A minibinder against a metagenomic tail protein

A tryptophan in a loop near the N terminus marks this binding site on a tail protein identified in metagenomes. Beside it, strands present aromatic and aliphatic side chains, bordered by charged ones. The binder is a 94-residue miniprotein. All structures and outcomes here are computed, and none is measured.

Target sequence, possibly one domain of the protein: MFASDWKLATLDYDRSATEFTGDDVDRFTDLVDLGDNYEYITVFIPALSASGTVAPWVQRDGLIATVPVVVHILDDDATGSFAHATSSGAGSVVVTFKIGGCRYLRIYVAADQTANRLFYLRGFNRVAYGT

Starting binder: HEEEEEEARLEELAELFQRLQRLAAQNGSDQAELARQFLQYFASEGEGQYEEAGDEDDENQVYYVYNLDPEEMAELLQFILEQLERAQREAHHQ

Predicted structure:
């Protein structure tokens, strides 16, 4: 299995300057470069100020000004809905997200935070067939 | 060989946890709080978060909760300790 080094993504809850133009910029971490394209990321989430959804948002390039997009998984029953990950409440948890072969991403938290938040993540791929 | 490699990984993990426990014993620092949060995660080890995962080949699955194996844990701990040590040096310099 090929995996990236561990990376740190930081959410600065009172960021005074925006990195990209968009809604809820203060709910995103800084941009993470995994170093290569990966199918999955594993994320350790030490703490959040409130229970809320956590989701990866991806972009094709490493430009800080690029607006990321949420990872979408097609669902036969979906009518404009997006699947996203949630933390299982407050406290430490490890979550693995399927990101579909992306290199650049930010972590989005759907709840306002009252402190800076840290996300430790690494990308990985499943073992290739026949190896 | 595999038994020797596993024992070495567990010993390395034990040393990393001792370092983390010393950081967690400090009062009133952000580094100590993070160390306590990570120790809390490890204390809940092996609770079987796998059942929240969908079918193994389900492309509609976005996430699942997963426990780290010992090697992944050691690599994460090393990374966390490096980040905490860097932060302590910066705080000392002000």
């Amino acid at each position: 299995m090929f995996a990236s080094d561990w990376k740190l993504a930081t959410l600065d809850y009172d960021r005074s300057a925006t990195e990209f133009t968009g809604d809820d910029v203060d709910r995103f971490t800084d941009l993470v470069d995994l170093g290569d394209n990966y199918e999955y990321i594993t994320v350790f989430i030490p703490a959040l100020s409130a229970s809320g959804t956590v989701a990866p948002w991806v972009q094709r390039d490493g430009l800080i000004a690029t607006v990321p997009v949420v990872v979408h998984i097609l669902d036969d029953d979906a009518t404009g809905s997006f699947a996203h990950a949630t933390s299982s409440g407050a406290g430490s948890v490890v979550v693995t997200f399927k990101i579909g072969g992306c290199r650049y991403l930010r972590i989005y938290v759907a709840a306002d935070q009252t402190a800076n938040r840290l996300f430790y993540l690494r990308g990985f791929n499943r073992v290739a067939y026949g190896t | 060989h595999e038994e020797e490699e596993e024992e070495a990984r567990l010993e390395e993990l034990a040393e990393l946890f001792q370092r983390l426990q010393r950081l967690a014993a400090q009062n009133g620092s952000d580094q100590a709080e993070l160390a306590r949060q990570f120790l809390q995660y490890f204390a809940s080890e092996g609770e079987g978060q796998y059942e929240e995962a969908g079918d193994e080949d389900d492309e509609n699955q976005v996430y699942y909760v997963y426990n780290l194996d010992p090697e992944e844990m050691a690599e994460l701990l090393q990374f966390i300790l490096e980040q905490l040590e860097r932060a302590q040096r910066e705080a000392h310099h002000q």

Initially, the binder's second helix lies against the target's F44, P46 and Y120, while its third meets W6, F44, Y120 and R122. The long loop between them reaches V94 and T96 on a target strand. Each candidate makes one or more swaps in the current lead, at first the starting binder.

The first candidate, E56D, is predicted to be about equivalent to the current lead. Neither acid holds a steady target contact from this loop position, so shortening it costs little. Elsewhere, binder Y66 gains a hydrogen bond to target T96, without evident benefit.

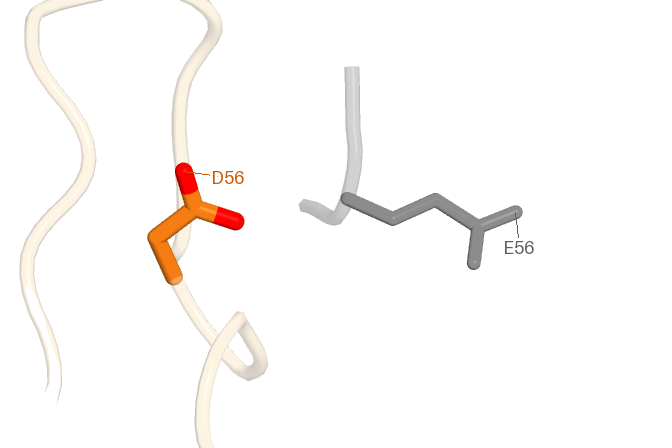
E56D, with the old binder laid onto the new pose, the old side chain gray and the new orange; target residues, blue in these close-ups, are too distant to be drawn. The close-ups each come from a single predicted structure, whose polar contacts are dashed; the text counts only contacts that most of the models share.

With E72R, the predicted interaction is undermined. The glutamate, on the third helix, only grazes the target's W6 and R122, and the variant has no reliable pose. Placing a positive charge near R122 may cause repulsion, though that is an inference.

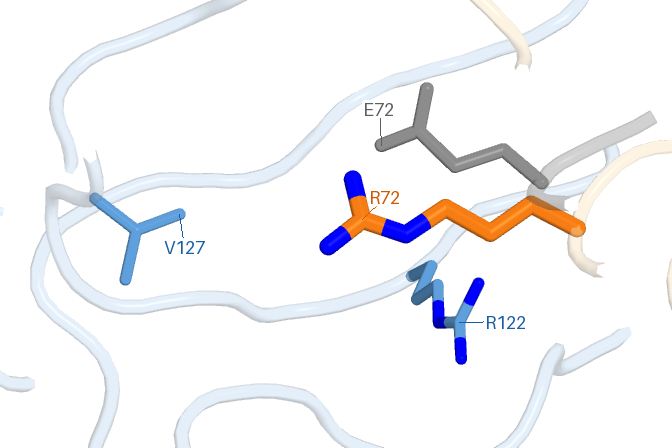
E72R, shown with target R122 and V127.

Next comes E51S/I80M, and modelled binding is essentially unaffected. Loop position 51 has no steady contact before or after. On the third helix, I80 rests on the target's F44 and Y120, whereas methionine keeps only Y120. The pose shifts and binder E59 gains a backbone hydrogen bond to target K98, perhaps offsetting the loss.

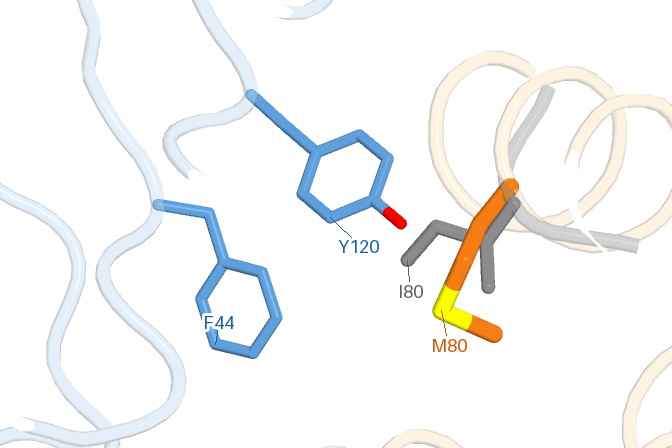
I80M, shown with target F44 and Y120.

L34A leaves the design a far stronger binder in prediction, and it becomes the current lead. Alanine, on the second helix, touches the same target residues as leucine, P46 and Y120. Binder D30 gains a hydrogen bond to target N116, while binder Y64 stops packing on target T96. The smaller side chain plausibly lets the helix settle more comfortably against the target.

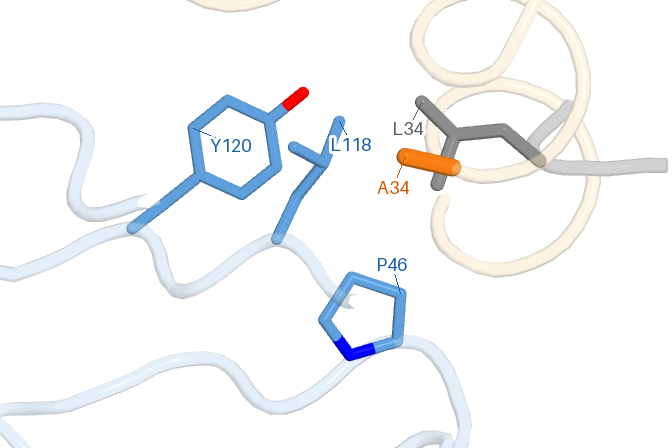
L34A, shown with target P46, L118 and Y120.

E71I/L76F is computed to underperform the current lead by a wide margin. Both lie on the third helix, where position 71 has no steady contact either way. Phenylalanine at 76 retains leucine's target partners, W6, F44 and Y120, but the pose shifts. Binder Y66 and L68 lose their hold on target V94, although Y64 regains T96. The ring may be too bulky here, but its effect cannot be separated from that of E71I.

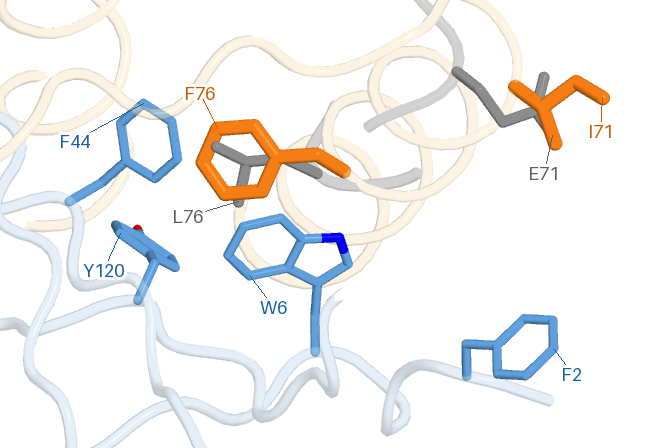
L76F and E71I, shown with target F2, W6, F44 and Y120.

Q31R/Y41F comes out better in prediction and takes over as the current lead. On the second helix, arginine lies against target L118 as glutamine did, and phenylalanine keeps tyrosine's contacts with target F44, S92 and V94. The pose shifts. Dropping a hydroxyl could suit this largely nonpolar patch, but the unchanged partners do not reveal which swap helps.

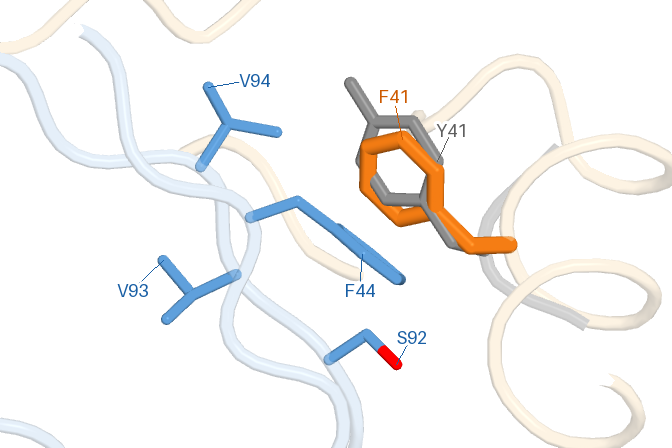
Y41F, shown with target F44, S92, V93 and V94.

Under V62Y/Y64R/I80W, the modelled interaction is severely undermined. Beforehand, binder V62 and Y64 lightly brush the target strand spanning V94 to F97, and I80 sits on F44 and Y120. Afterward, no dependable pose emerges. Tryptophan might crowd the aromatic patch, or the loop swaps might disturb the fit along the strand.

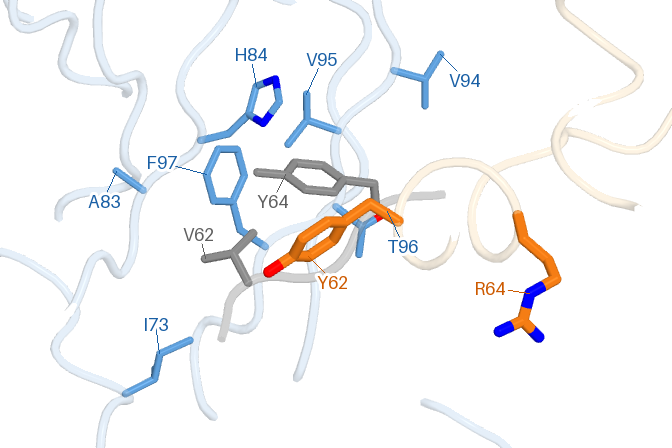
V62Y and Y64R, with the variant laid onto the earlier pose, shown with target I73, A83, H84 and V94 through F97.

For Q37N/F41Y/Q61G, expected binding is about unchanged. Asparagine at 37, on the second helix, keeps the packing on target P46 and adds a hydrogen bond to its backbone. Tyrosine at 41 meets the same residues as phenylalanine, and glycine at 61 just reaches target K98, where glutamine had no steady contact. Either ring therefore seems workable at 41, at least in this company.

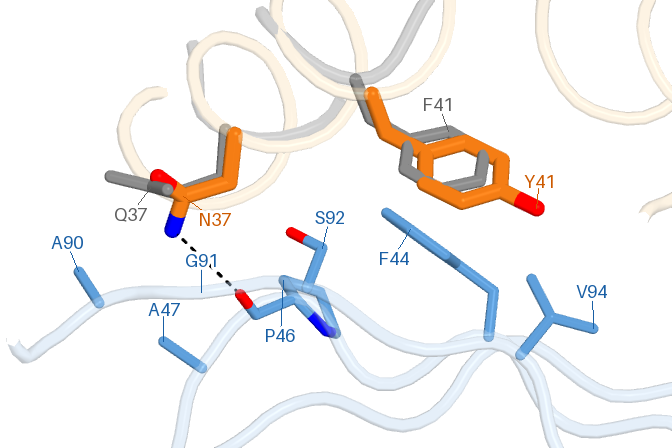
Q37N and F41Y, shown with target residues including F44, P46, S92 and V94.

Y66N gives an about equally good binder in the model. Both side chains make only glancing contact with target V94, suggesting that the loop does not depend on this ring. The pose shifts and binder I80 leaves target F44, at little apparent cost.

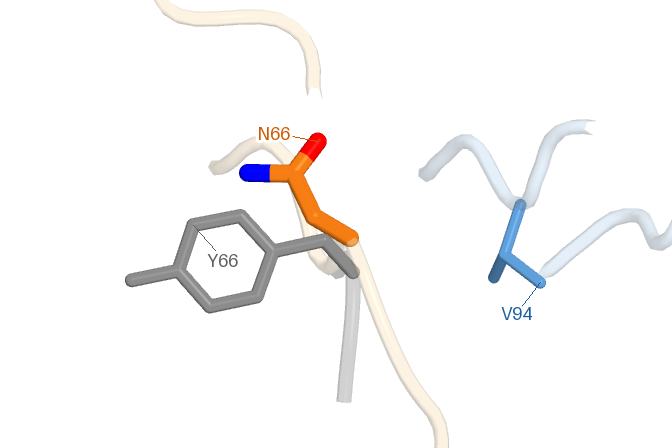
Y66N, shown with target V94.

Y66E/F79N falls far short of the current lead in prediction. F79, on the third helix, covers the target's W6, K7, L8 and Y120, while Y66 only skims V94, and the variant cannot be placed with confidence. Since position 66 tolerates asparagine, losing the broad hydrophobic contact at 79 is the likelier cause, although the new charge at 66 may contribute.

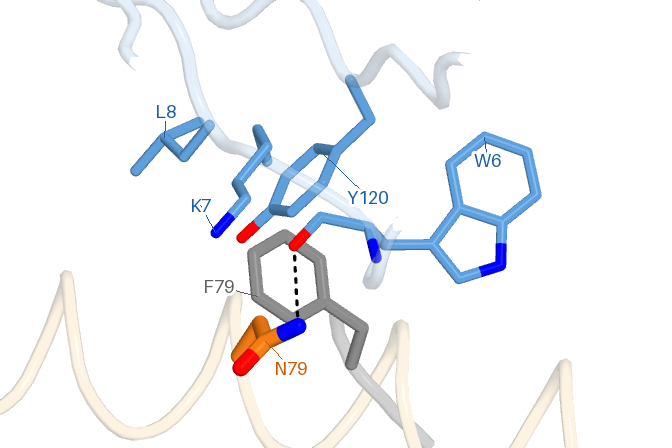
F79N, shown with target W6, K7, L8 and Y120.

E75V is predicted to be worse than the current lead. This third-helix glutamate forms a salt bridge with target R122, whereas valine merely brushes W6. As the pose shifts, binder A34 exchanges target P46 and Y120 for L118, and binder L76 loses Y120, which A35 and F38 now contact. The charge pair probably helps hold the helix in position.

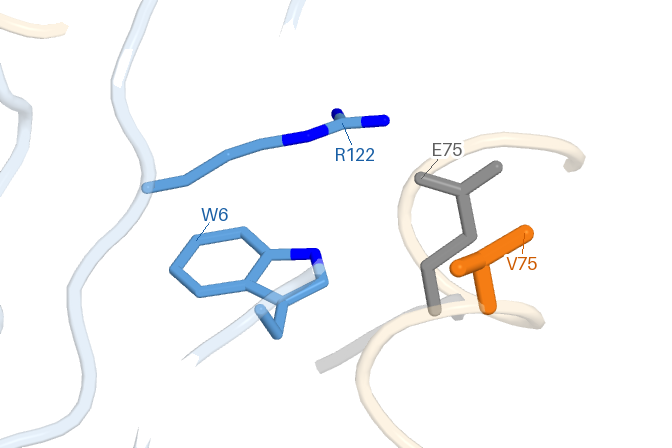
E75V, shown with target W6 and R122.

With Q61G/Y63P/Y66R, the computed interaction is reinforced, and this candidate becomes the current lead. All three swaps lie in the loop. Glycine at 61 lightly meets the target's I73 and K98. Position 63 moves from the target's Y40 and R126 to G80, S81 and F97. Arginine at 66 hydrogen-bonds to target T42, and its backbone pairs with that of V94. Elsewhere, binder D58 engages target Y40 and A34 adds L118. Flexible glycine and rigid proline may together reshape the loop to follow the target, but no single swap can be credited.

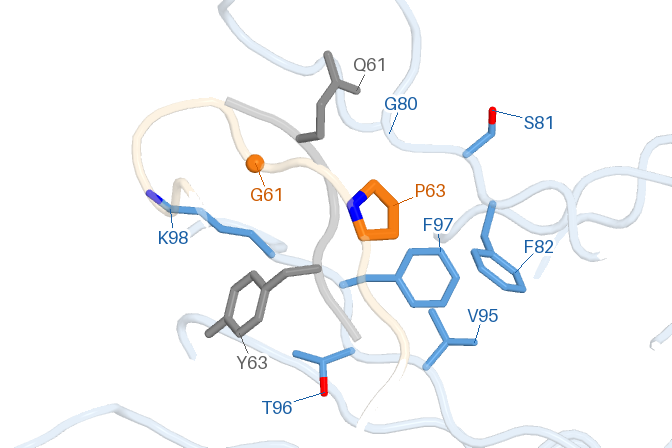
Y63P and Q61G, shown with target G80, S81, F82 and V95 through K98.

The next candidate is P63Q/L76Y, and predicted binding is greatly diminished. Glutamine loses proline's contacts with the target's G80, S81 and F97. Tyrosine at 76 still meets W6, F44 and Y120, but the pose shifts, binder A34 and Q37 stop packing on target P46, and D58 loses its hydrogen bond to target Y40. Both candidates with a ring at 76 fare badly, which suggests a size limit, though each carries another swap.

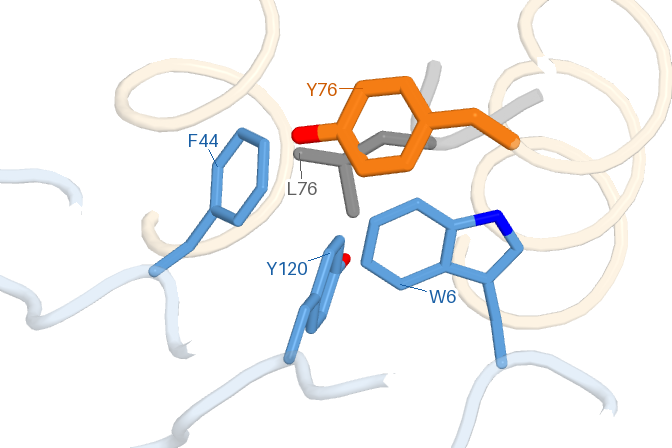
L76Y, shown with target W6, F44 and Y120.

D30E/G54F/D58L leaves a weaker binder according to the model. Glutamate at 30, on the second helix, preserves the contacts with target N116, and loop position 54 has no steady contact either way. Leucine at 58 rests on the target's Y40 and T96 but gives up aspartate's hydrogen bond to Y40 and salt bridge with R126. Binder E59 picks up R126, while N60 loses its backbone pairing with target L74. Any of the three swaps could contribute.

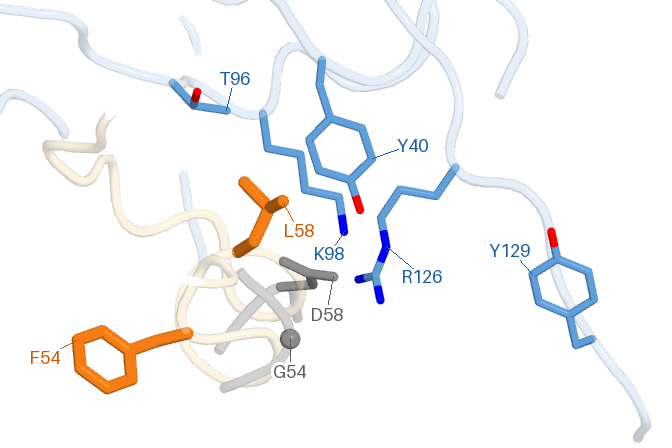
D58L and G54F, shown with target Y40, T96, K98, R126 and Y129.

D58A/R66A roughly matches the current lead in prediction. The side-chain bonds to the target's Y40, R126 and T42 disappear, yet A58 hydrogen-bonds to Y40 through its backbone and A66 keeps the backbone pairing with V94. Binder E72 also gains a salt bridge with target R122. Both original side chains appear dispensable, perhaps because the main chain does much of the work.

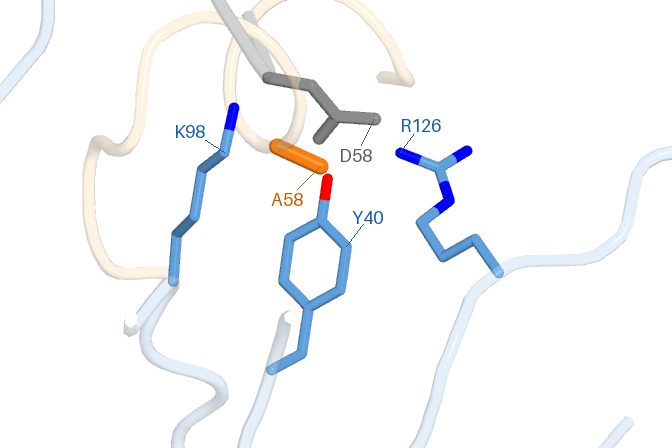
D58A, shown with target Y40, K98 and R126.

G54F/D58L/Q88L is computed to be worse than the current lead. None of the new side chains holds a steady contact, so position 58 loses the target's Y40 and R126. Binder A34 and Q37 also leave target P46, despite new packing by F38, F41 and P63. Because alanine is tolerated at 58, lost charge alone is an unlikely explanation. Added hydrophobic bulk or the loss of glycine may instead unsettle the loop.

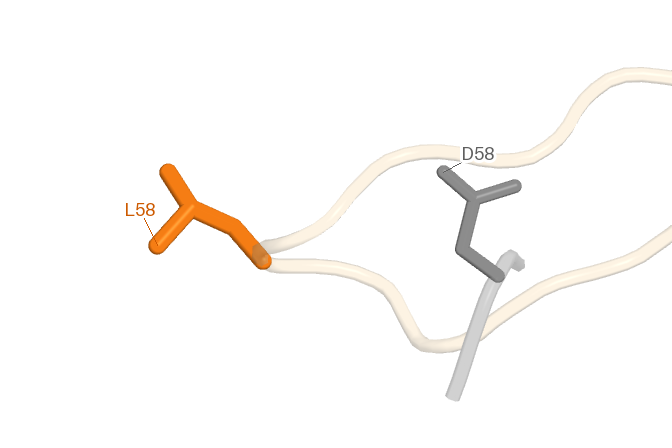
D58L, with the old binder laid onto the new pose and no target residue close enough to draw.

With D55E, the predicted interaction is largely undisturbed. Aspartate has no steady contact from this loop position, while the longer glutamate forms a salt bridge with target R126. A charge pair at the rim may add little because water competes for both partners.

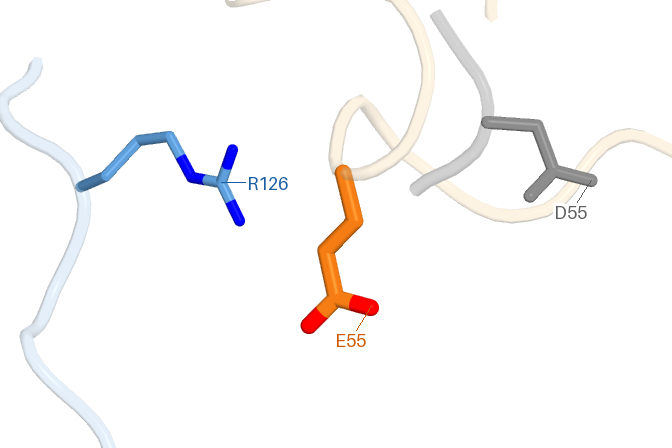
D55E, with the old binder laid onto the new pose, shown with target R126.

Here D30E is examined alone, and modelled binding is diminished. Glutamate keeps the hydrogen bond and packing with target N116, but binder A34 loses target P46, N60 loses L74, and P63 loses G80. The extra methylene may nudge the binder out of place. This swap could also explain part of the decline with D30E/G54F/D58L.

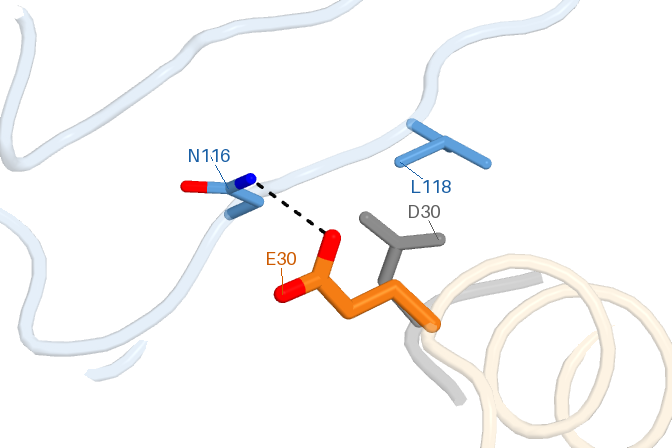
D30E, shown with target N116 and L118.

V65I yields a binder expected to be about as good. Both branched side chains reach from the loop to the target's F82 and V93, so there appears to be room for another carbon. Binder D58 stops packing on target Y40, with little consequence.

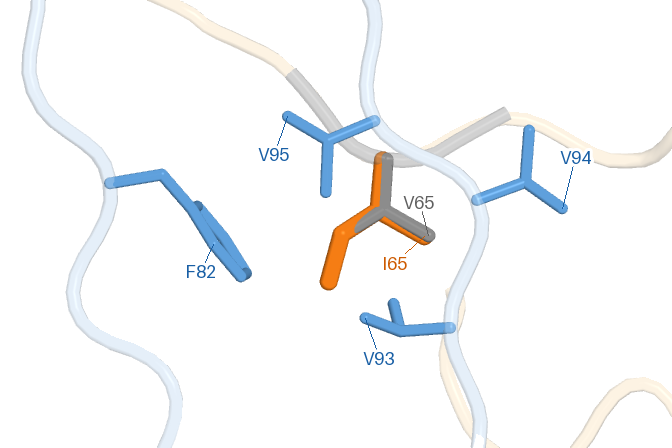
V65I, shown with target F82 and V93 through V95.

The best design overall carries Q31R/L34A/Y41F/Q61G/Y63P/Y66R. It is predicted to be far better than the starting binder, and its interface is modelled with confidence.

Final binder: HEEEEEEARLEELAELFQRLQRLAAQNGSDRAEAARQFLQFFASEGEGQYEEAGDEDDENGVPYVRNLDPEEMAELLQFILEQLERAQREAHHQ

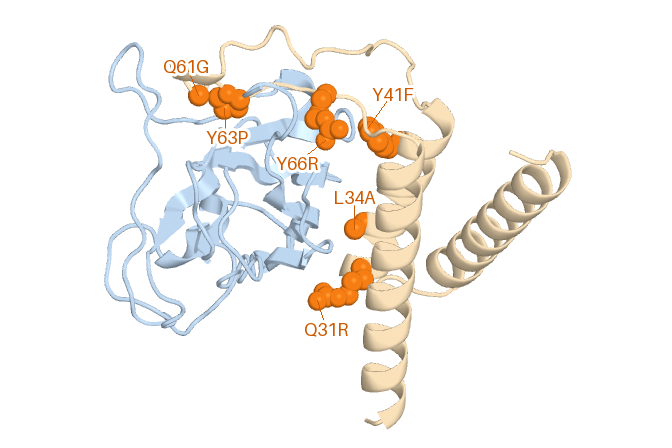
The final complex, with the target pale blue, the binder pale orange and side chains that differ from the start as orange spheres.

The predictions favor a binder that covers the target's W6, F44 and Y120 with well-fitted hydrophobic side chains. On the third helix, that means leucine at 76, phenylalanine at 79 and isoleucine or methionine at 80, with glutamate at 75 facing target R122. On the second helix, they favor small alanine at 34 against the target's P46, L118 and Y120, short aspartate at 30 beside N116, and aromatic rings at 38 and 41 over F44, with R31 and F41 favored as a pair.

In the loop, the model prefers G61, P63 and R66 as a set, with valine or isoleucine at 65. The backbone at binder positions 60, 64 and 66 pairs with the target's L74, T96 and V94, while the side chains at 58 and 66 seem more negotiable.

The predictions argue against arginine at 72, valine at 75 and glutamate at 30. Rings at 76, asparagine at 79, tryptophan at 80 and added hydrophobic bulk at 54 and 58 also look unfavorable, though these appear only alongside other swaps.